Scientist: This site on a Rickettsiales head-tail adaptor protein mixes greasy side chains, exposed strand backbone and lysine-rich loops. How does a nanobody cover the oily parts without stranding polar groups?

The target sequence: MIKNFSEMNQRVNLFTHDKIYDQYGGYIIDWKEYIKIWAKKELLEEDIKSKKSDIKKQALYKFTIRHVQNISLPLKLQCNLDNYFVNQIKQDKQNKKYMVLFGKLYGE

The starting nanobody, numbered sequentially rather than by an antibody scheme: DVQLQESGGGLVQAGGSLRLSCAASGSISVFVVVGWWRQAPGKEREFVARIDWQGTTVLADSVKGRFTISIDSAENTLALQMNRLKPEDTAVYYCFAVFLRQYWGQGTQVTVSS

Co-folded model of the target and the binder:
């Protein structure tokens, strides 16, 4: 929950998706820059190893922003050169001026 | 860099079954879509199946009812169950994944003899 503007100290670049279909029935995502906005960034879940592989689980973050119109999942969020896959949006029930994005840090 | 590695290909008689697997070096849950393409000798690469981040599956008309695509999150693998195989299913099968860009595996040969 955002209590005041000073908690939103991270500059994020939010990208919307556009599908580009190929001639073979597959497609790729064309990430289109949509808006740069201030966010509160909170770590919810740290990286962990899976029990049967060396692959780390991606860290999960919560980003609280002002309400943004005309966005749909999935989203890409960029913060400090890190990319996040956003697959969940929730409305802030206590303050309708804000919305919450849940994003997994993309590990390279 | 993301690495995709297919396994499970081989020689099988018509009417038989095979299960292909694709292992990913990164977490498979962060891809917008993962799936399978195939290429027969002398032909263009052909879409086979995909599953998106919401779990929605799409299969090519030529394999509907015979193939099933799934994700094993615990093993971090994508699978393609191929039943009632036909000689026309003979091809190199490629795993693909999409997020920042499209990533491809090296391919695994499936040969269906009549």
């Amino acid at each position: 929950m955002i209590k005041n503007f000073s908690e939103m100290n991270q500059r994020v670049n939010l990208f919307t998706h556009d599908k580009i279909y190929d001639q073979y029935g597959g497609y790729i995502i064309d990430w289109k820059e949509y808006i740069k906005i201030w966010a509160k960034k909170e770590l919810l879940e740290e990286d962990i190893k899976s029990k049967k592989s060396d692959i780390k689980k991606q860290a999960l973050y919560k980003f609280t922003i002002r309400h943004v119109q005309n966005i749909s999942l999935p989203l890409k969020l960029q913060c400090n050169l890190d990319n996040y896959f956003v697959n969940q949006i929730k409305q802030d029930k206590q303050n309708k001026k804000y919305m919450v994005l849940f994003g997994k840090l993309y590990g390279e | 860099d993301v690495q995709l590695q297919e396994s499970g290909g081989g020689l099988v008689q018509a009417g038989g079954s095979l299960r292909l697997s694709c292992a990913a070096s990164g977490s498979i849950s962060v891809f917008v879509v993962v799936g399978w393409w195939r290429q027969a000798p002398g032909k263009e690469r052909e879409f086979v199946a995909r599953i998106d981040w919401q779990g929605t599956t799409v299969l090519a008309d030529s394999v509907k009812g015979r193939f099933t695509i799934s994700i094993d999150s615990a093993e971090n693998t994508l699978a393609l169950q191929m039943n009632r195989l036909k000689p026309e299913d003979t091809a190199v099968y490629y795993c693909f994944a999409v997020f920042l860009r499209q990533y491809w595996g090296q391919g695994t040969q499936v040969t269906v003899s009549s």

Colleague: Its three binding loops, CDR1 to CDR3, all reach the site, as does its framework. Every structure and binding change here is computed, not measured.

Scientist: Each round mutates the baseline, our best binder so far. Would F31→R with R50→L lose grip on the target?

Colleague: Yes, its predicted grip loosens. In CDR1, F31 only grazes target Y106, while R50 in CDR2 hydrogen-bonds to the target's G25 backbone and lies against its Y27. Leucine's side chain cannot make that bond, a possible cause, but the variant's placement is uncertain.

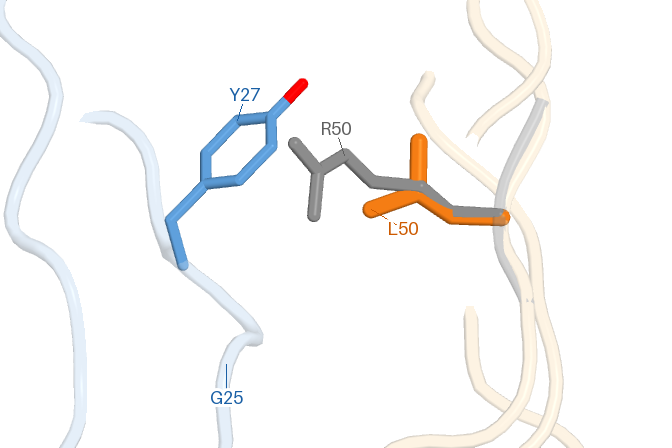
R50→L on the earlier design's pose near target G25 and Y27, with old side chain gray, new orange and target residues blue. In every panel, a dashed line is a polar contact in that particular model; the text follows the consensus of the predictions, so the two can differ.

Scientist: True or false: W53→Y with L100→T changes binding very little.

Colleague: True, as predicted, so the baseline stays. Tyrosine at CDR2 position 53 keeps target P74, F85 and N87, losing L73. Threonine at CDR3 position 100 still meets target N83 and Y106. Smaller side chains apparently suffice here.

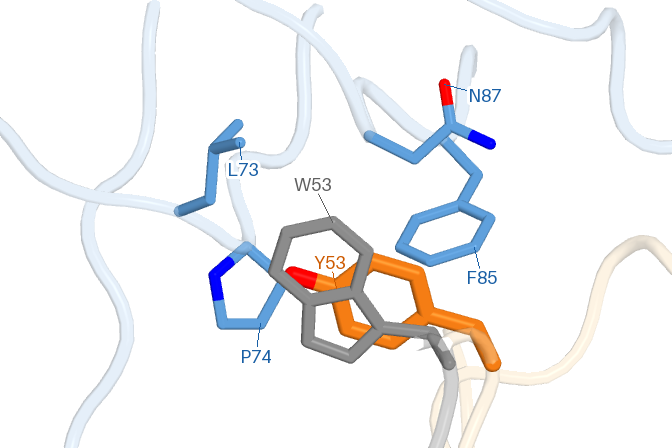
W53→Y beside target L73, P74, F85 and N87.

Scientist: Is binding preserved with R50→W and W53→I?

Colleague: No, predicted binding falls sharply, with no reliable pose. The pair removes arginine's bond to target G25 and the broad ring covering target L73 and P74. Either loss could matter.

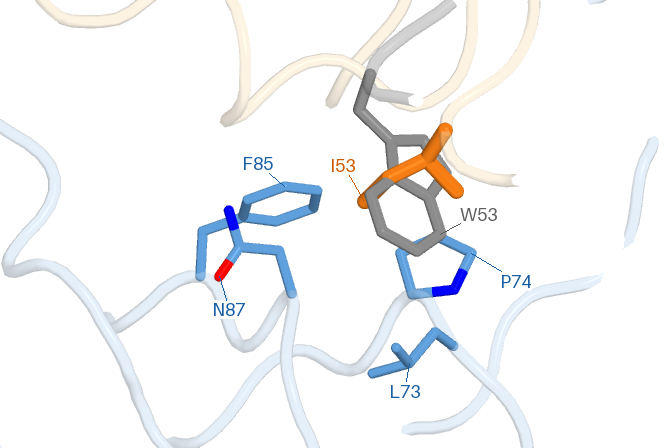
W53→I near target L73, P74, F85 and N87.

Scientist: Do V33→F and F99→H reduce the binder's hold?

Colleague: Yes, the modelled hold is greatly reduced. V33 in CDR1 rests on target Y27, and F99 in CDR3 sits among target W31, F85 and Y106. Phenylalanine may crowd the first spot and histidine may be too polar for the second, though no dependable pose confirms it.

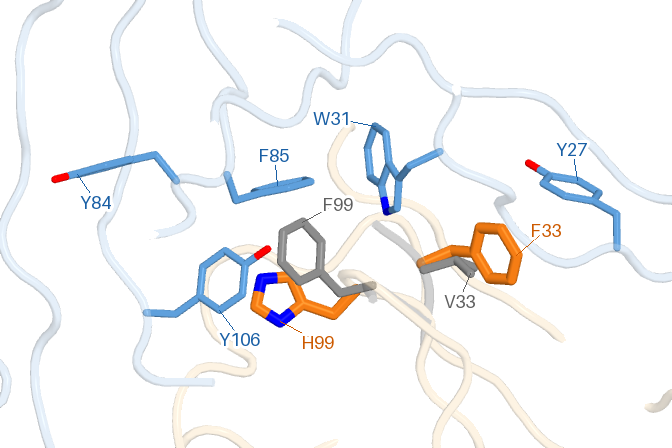
F99→H and V33→F near target Y27, W31, F85 and Y106.

Scientist: Do S29→E, R50→K and L100→W strengthen or weaken the complex?

Colleague: They weaken it greatly in the prediction, leaving new contacts unresolved. S29 in CDR1 originally hydrogen-bonds to target K104. Glutamate could pair with that lysine, but it arrives with a bulky ring at 100 and without arginine's forked hydrogen-bonding tip at 50.

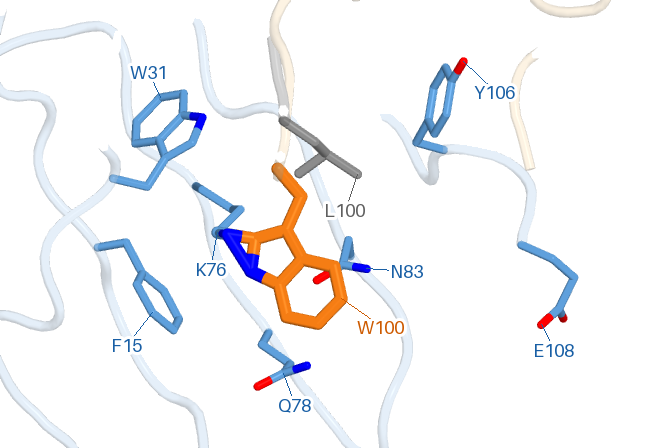
L100→W near target K76, N83, Y106 and E108.

Scientist: Your verdict on S29→F, R50→F and D52→F: help, hindrance or neither?

Colleague: A large predicted hindrance. Three polar side chains become oily rings, including CDR2's D52, which just brushes target Y27. Giving up the bonds to target K104 and G25 may contribute, but there is no trustworthy pose to check.

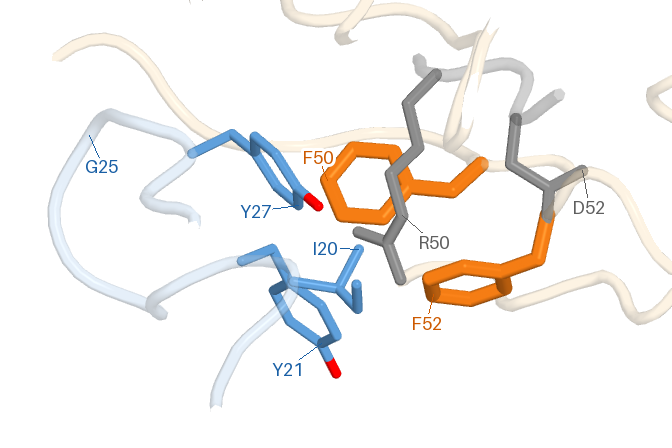
R50→F and D52→F near target Y21, G25 and Y27.

Scientist: Would R50→Y, V98→A and F99→Y loosen the grip?

Colleague: Yes, the expected grip is looser, and the placement is unclear. V98 in CDR3 lies against target I28 and I29, where alanine offers less surface. Tyrosine adds a hydroxyl to the greasy spot at 99, and arginine is gone again, so I cannot separate the causes.

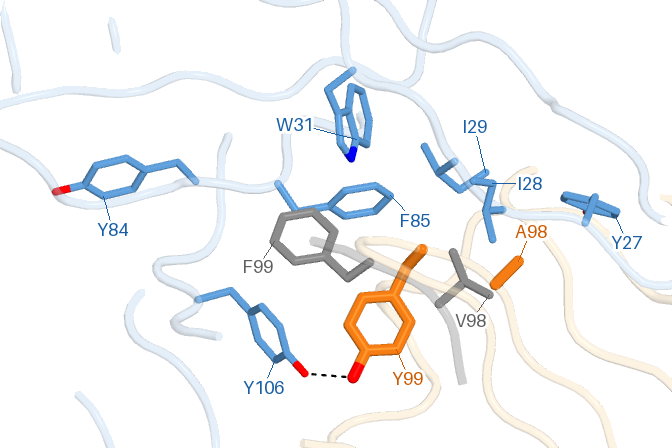
F99→Y and V98→A near target I28, I29, W31, F85 and Y106.

Scientist: True or false: G26→S with V98→T makes little difference.

Colleague: False; predicted binding improves, and this becomes the baseline. S26 in CDR1 skims target Q58 as well as I55, which glycine already grazed. T98, valine's shape with a hydroxyl, loses steady contact with target I28 and I29. These contacts don't explain the gain.

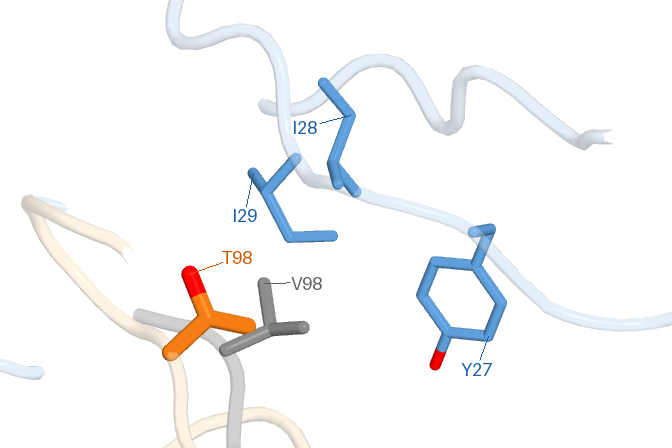
V98→T near target Y27, I28 and I29.

Scientist: Does binding survive F31→I, V33→I and F99→H?

Colleague: It is reduced in the model. I31 makes no lasting contact, and I33 adds target I29. H99 retains the backbone bond to target W31, but of phenylalanine's packing partners, target W31, K76, Y84, F85 and Y106, only Y106 remains. Binder Y103 also loses its bond to that tyrosine. Thinner packing plausibly outweighs the gain at 33.

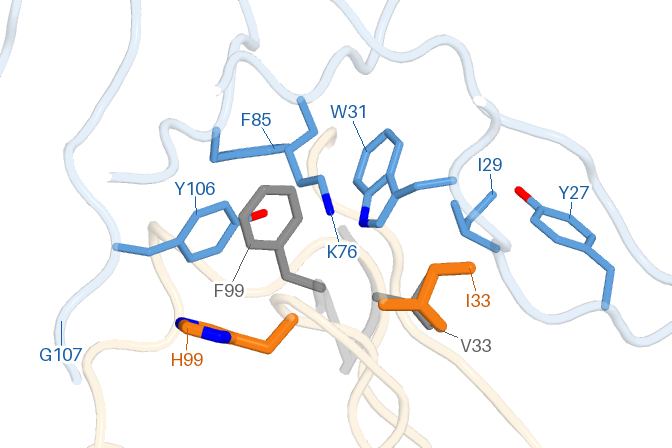
F99→H and V33→I near target Y27, I29, W31, F85 and Y106.

Scientist: Do F31→L, L100→Q and Y103→F cost the binder some hold?

Colleague: Yes, the computed hold weakens. L31 has no steady partner, and Q100 keeps target Y106 but loses K76 and N83. In CDR3, Y103 hydrogen-bonds to target Y106 and E108, whereas phenylalanine, lacking the hydroxyl, falls out of contact. Binder F99 also leaves target W31, so the cost may be spread along the loop.

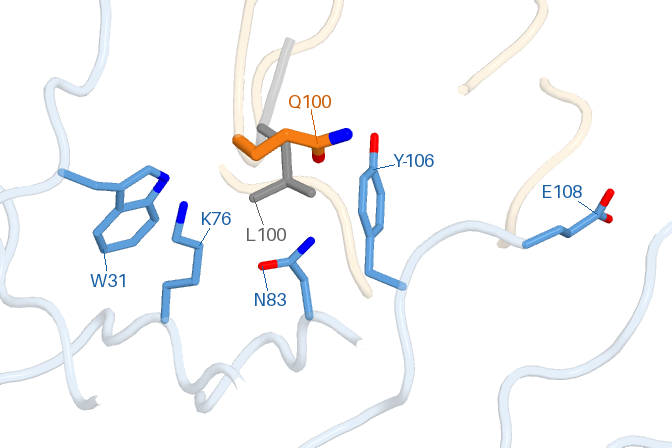
L100→Q near target K76, N83, Y106 and E108.

Scientist: Is the complex stronger or weaker with S29→A, V30→L and F99→I?

Colleague: Weaker, by prediction. A29 drops the bond to target K104, and CDR1's L30 trades target Y106 for F85. I99 keeps the backbone bond to target W31 but packs only against Y106. Branching close to the backbone may leave isoleucine poorly shaped for this patch.

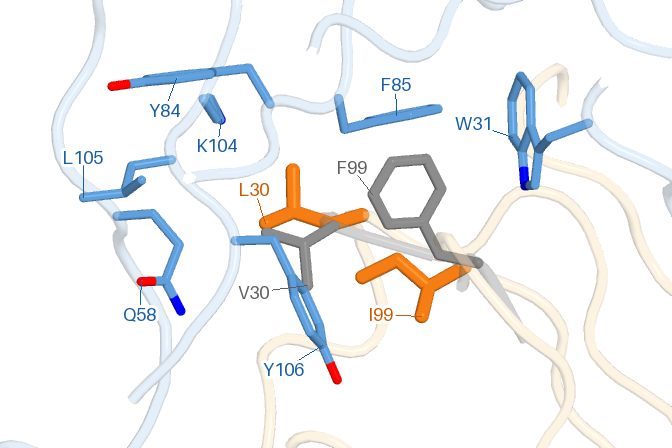
F99→I and V30→L near target W31, Q58, F85, K104 and Y106.

Scientist: Are S26→E, V32→I and Y103→F a help or a hindrance?

Colleague: A severe hindrance in the model, with no convincing pose. V32 in CDR1 nestles among target I29, W31, P74 and F85, where another carbon might not fit. Yet the new charge at 26 or missing hydroxyl at 103 could also be responsible.

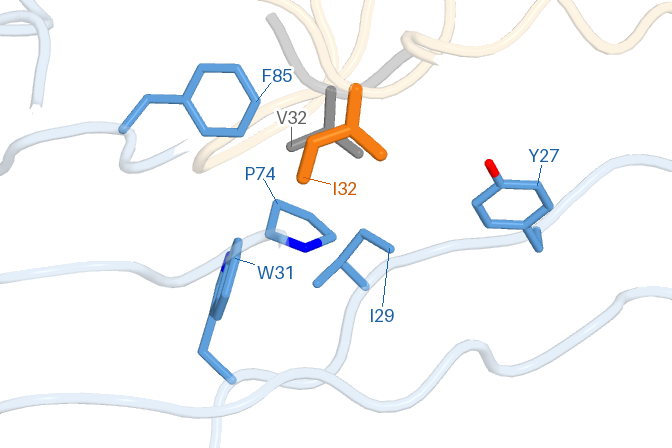
V32→I near target Y27, I29, W31, P74 and F85.

Scientist: Would a variant with S29→K, R50→K and Y103→R lose grip?

Colleague: Yes, its predicted grip loosens drastically, and its pose is uncertain. Lysine at 29 might repel target K104, while the other mutations replace groups that bond to target G25, Y106 and E108. Keeping a positive charge at 50 does not rescue this combination.

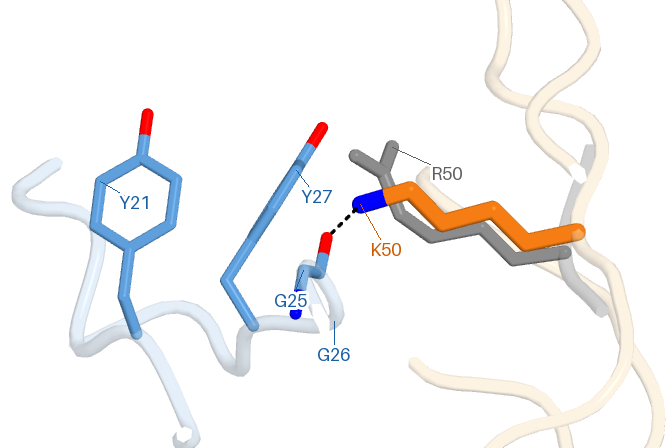
R50→K near target Y21, G25, G26 and Y27.

Scientist: True or false: T98→V with L100→T leaves binding much the same.

Colleague: False; modelled binding deteriorates. V98 regains target I29, and T100 exchanges packing on target K76 for a hydrogen bond to E108. Binder V30 slips off target K104. Since L100→T seemed tolerable earlier, this hints that threonine suits 98 better, without isolating it.

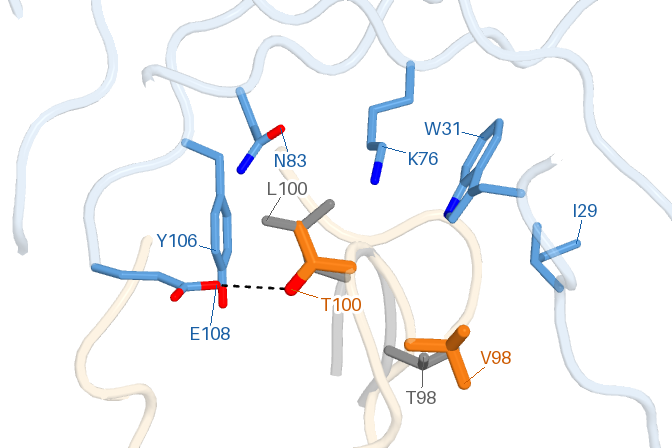
L100→T and T98→V near target I29, K76, N83, Y106 and E108.

Scientist: Is binding maintained with S26→G, S29→F and W53→Y?

Colleague: No, predicted binding drops steeply, and no pose is credible. Position 26 only skims the target, and tyrosine at 53 seemed tolerable before. That makes me suspect the ring replacing the small serine beside target K104.

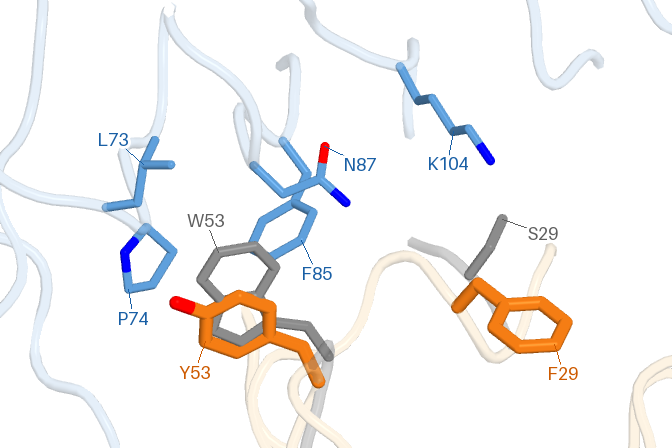
W53→Y and S29→F near target L73, P74, F85, N87 and K104.

Scientist: Do F31→Y, R50→L and D52→Y weaken the hold?

Colleague: Yes, the expected hold is far weaker, with the placement unresolved. F31 and D52 make only glancing contacts, so losing arginine's bond to target G25 is a candidate cause. Every variant replacing R50 fares worse, though none replaces it alone.

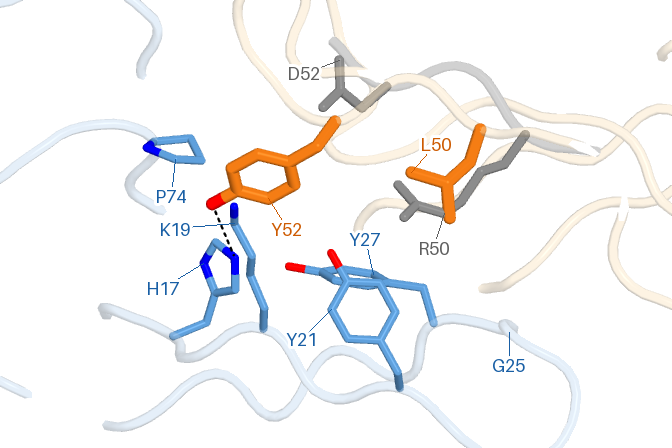
R50→L and D52→Y near target Y21, G25, Y27 and P74.

Scientist: Do S29→G, F99→L and L100→T strengthen or weaken the complex?

Colleague: They strengthen it in the prediction, giving a new baseline with a shifted pose. G29 gives up the bond to target K104 and merely brushes it and F85. L99 keeps target F85 and Y106, and its backbone now bonds to the backbone of target I29 instead of to W31. T100 swaps leucine's packing for a bond to target E108. Smaller residues may let the loops settle differently along the strand, but the credit is shared.

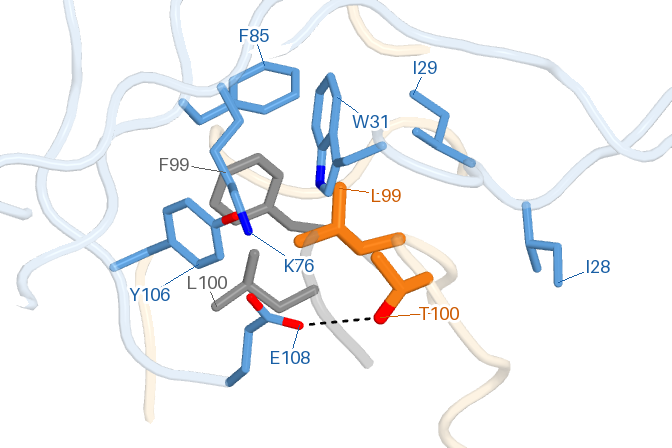
F99→L and L100→T near target I29, W31, F85, Y106 and E108.

Scientist: And S27→G, F31→L and V34→L: help, hindrance or neither?

Colleague: A predicted help, so all three carry forward. In CDR1, S27 packs against target Q58, whereas G27 hydrogen-bonds to it through the backbone, perhaps aided by glycine's flexibility. Positions 31 and 34 have no steady target contact before or after, so any contribution is probably indirect.

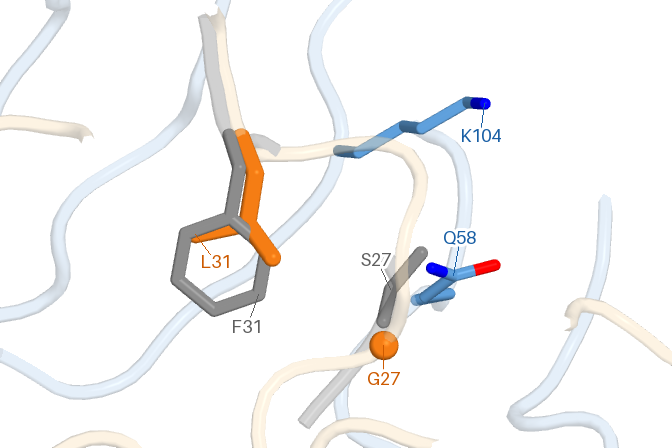
S27→G and F31→L near target Q58 and K104.

Scientist: Which design comes out best overall?

Colleague: That one, combining G26→S, S27→G, S29→G, F31→L, V34→L, V98→T, F99→L and L100→T. Its predicted binding is far better than the start's, and its modelled interface is confident.

Its sequence: DVQLQESGGGLVQAGGSLRLSCAASSGIGVLVVLGWWRQAPGKEREFVARIDWQGTTVLADSVKGRFTISIDSAENTLALQMNRLKPEDTAVYYCFATLTRQYWGQGTQVTVSS

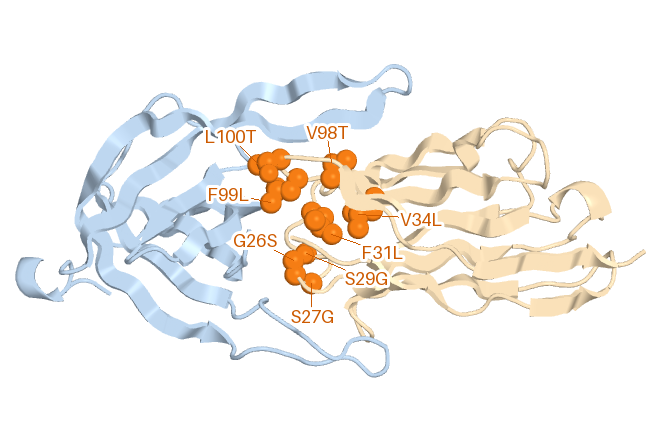
The whole final complex, target pale blue and binder pale orange, with side chains that differ from the start as orange spheres.

Scientist: So what does this target want from a binder?

Colleague: The predictions favor compact hydrophobic side chains on its aromatic surface. Binder V30 and L99 cover target F85 and Y106, while V32 and V33 meet target Y27. An aromatic at binder 53 suits the patch around target P74 and N87, and framework W37 rests on target Y24.

They also favor hydrogen bonds involving backbone. In the final model, binder R50 bonds to the backbone of target Y24, T98 to that of Y27, and L99 to that of I29. Binder G27 uses its own backbone to reach target Q58, and glycine is also favored at binder 29.

The predictions argue against replacing binder R50 or Y103, putting bulk or charge at 29, or using histidine, tyrosine or isoleucine at 99. Those mutations always come in company, so each warning remains an inference.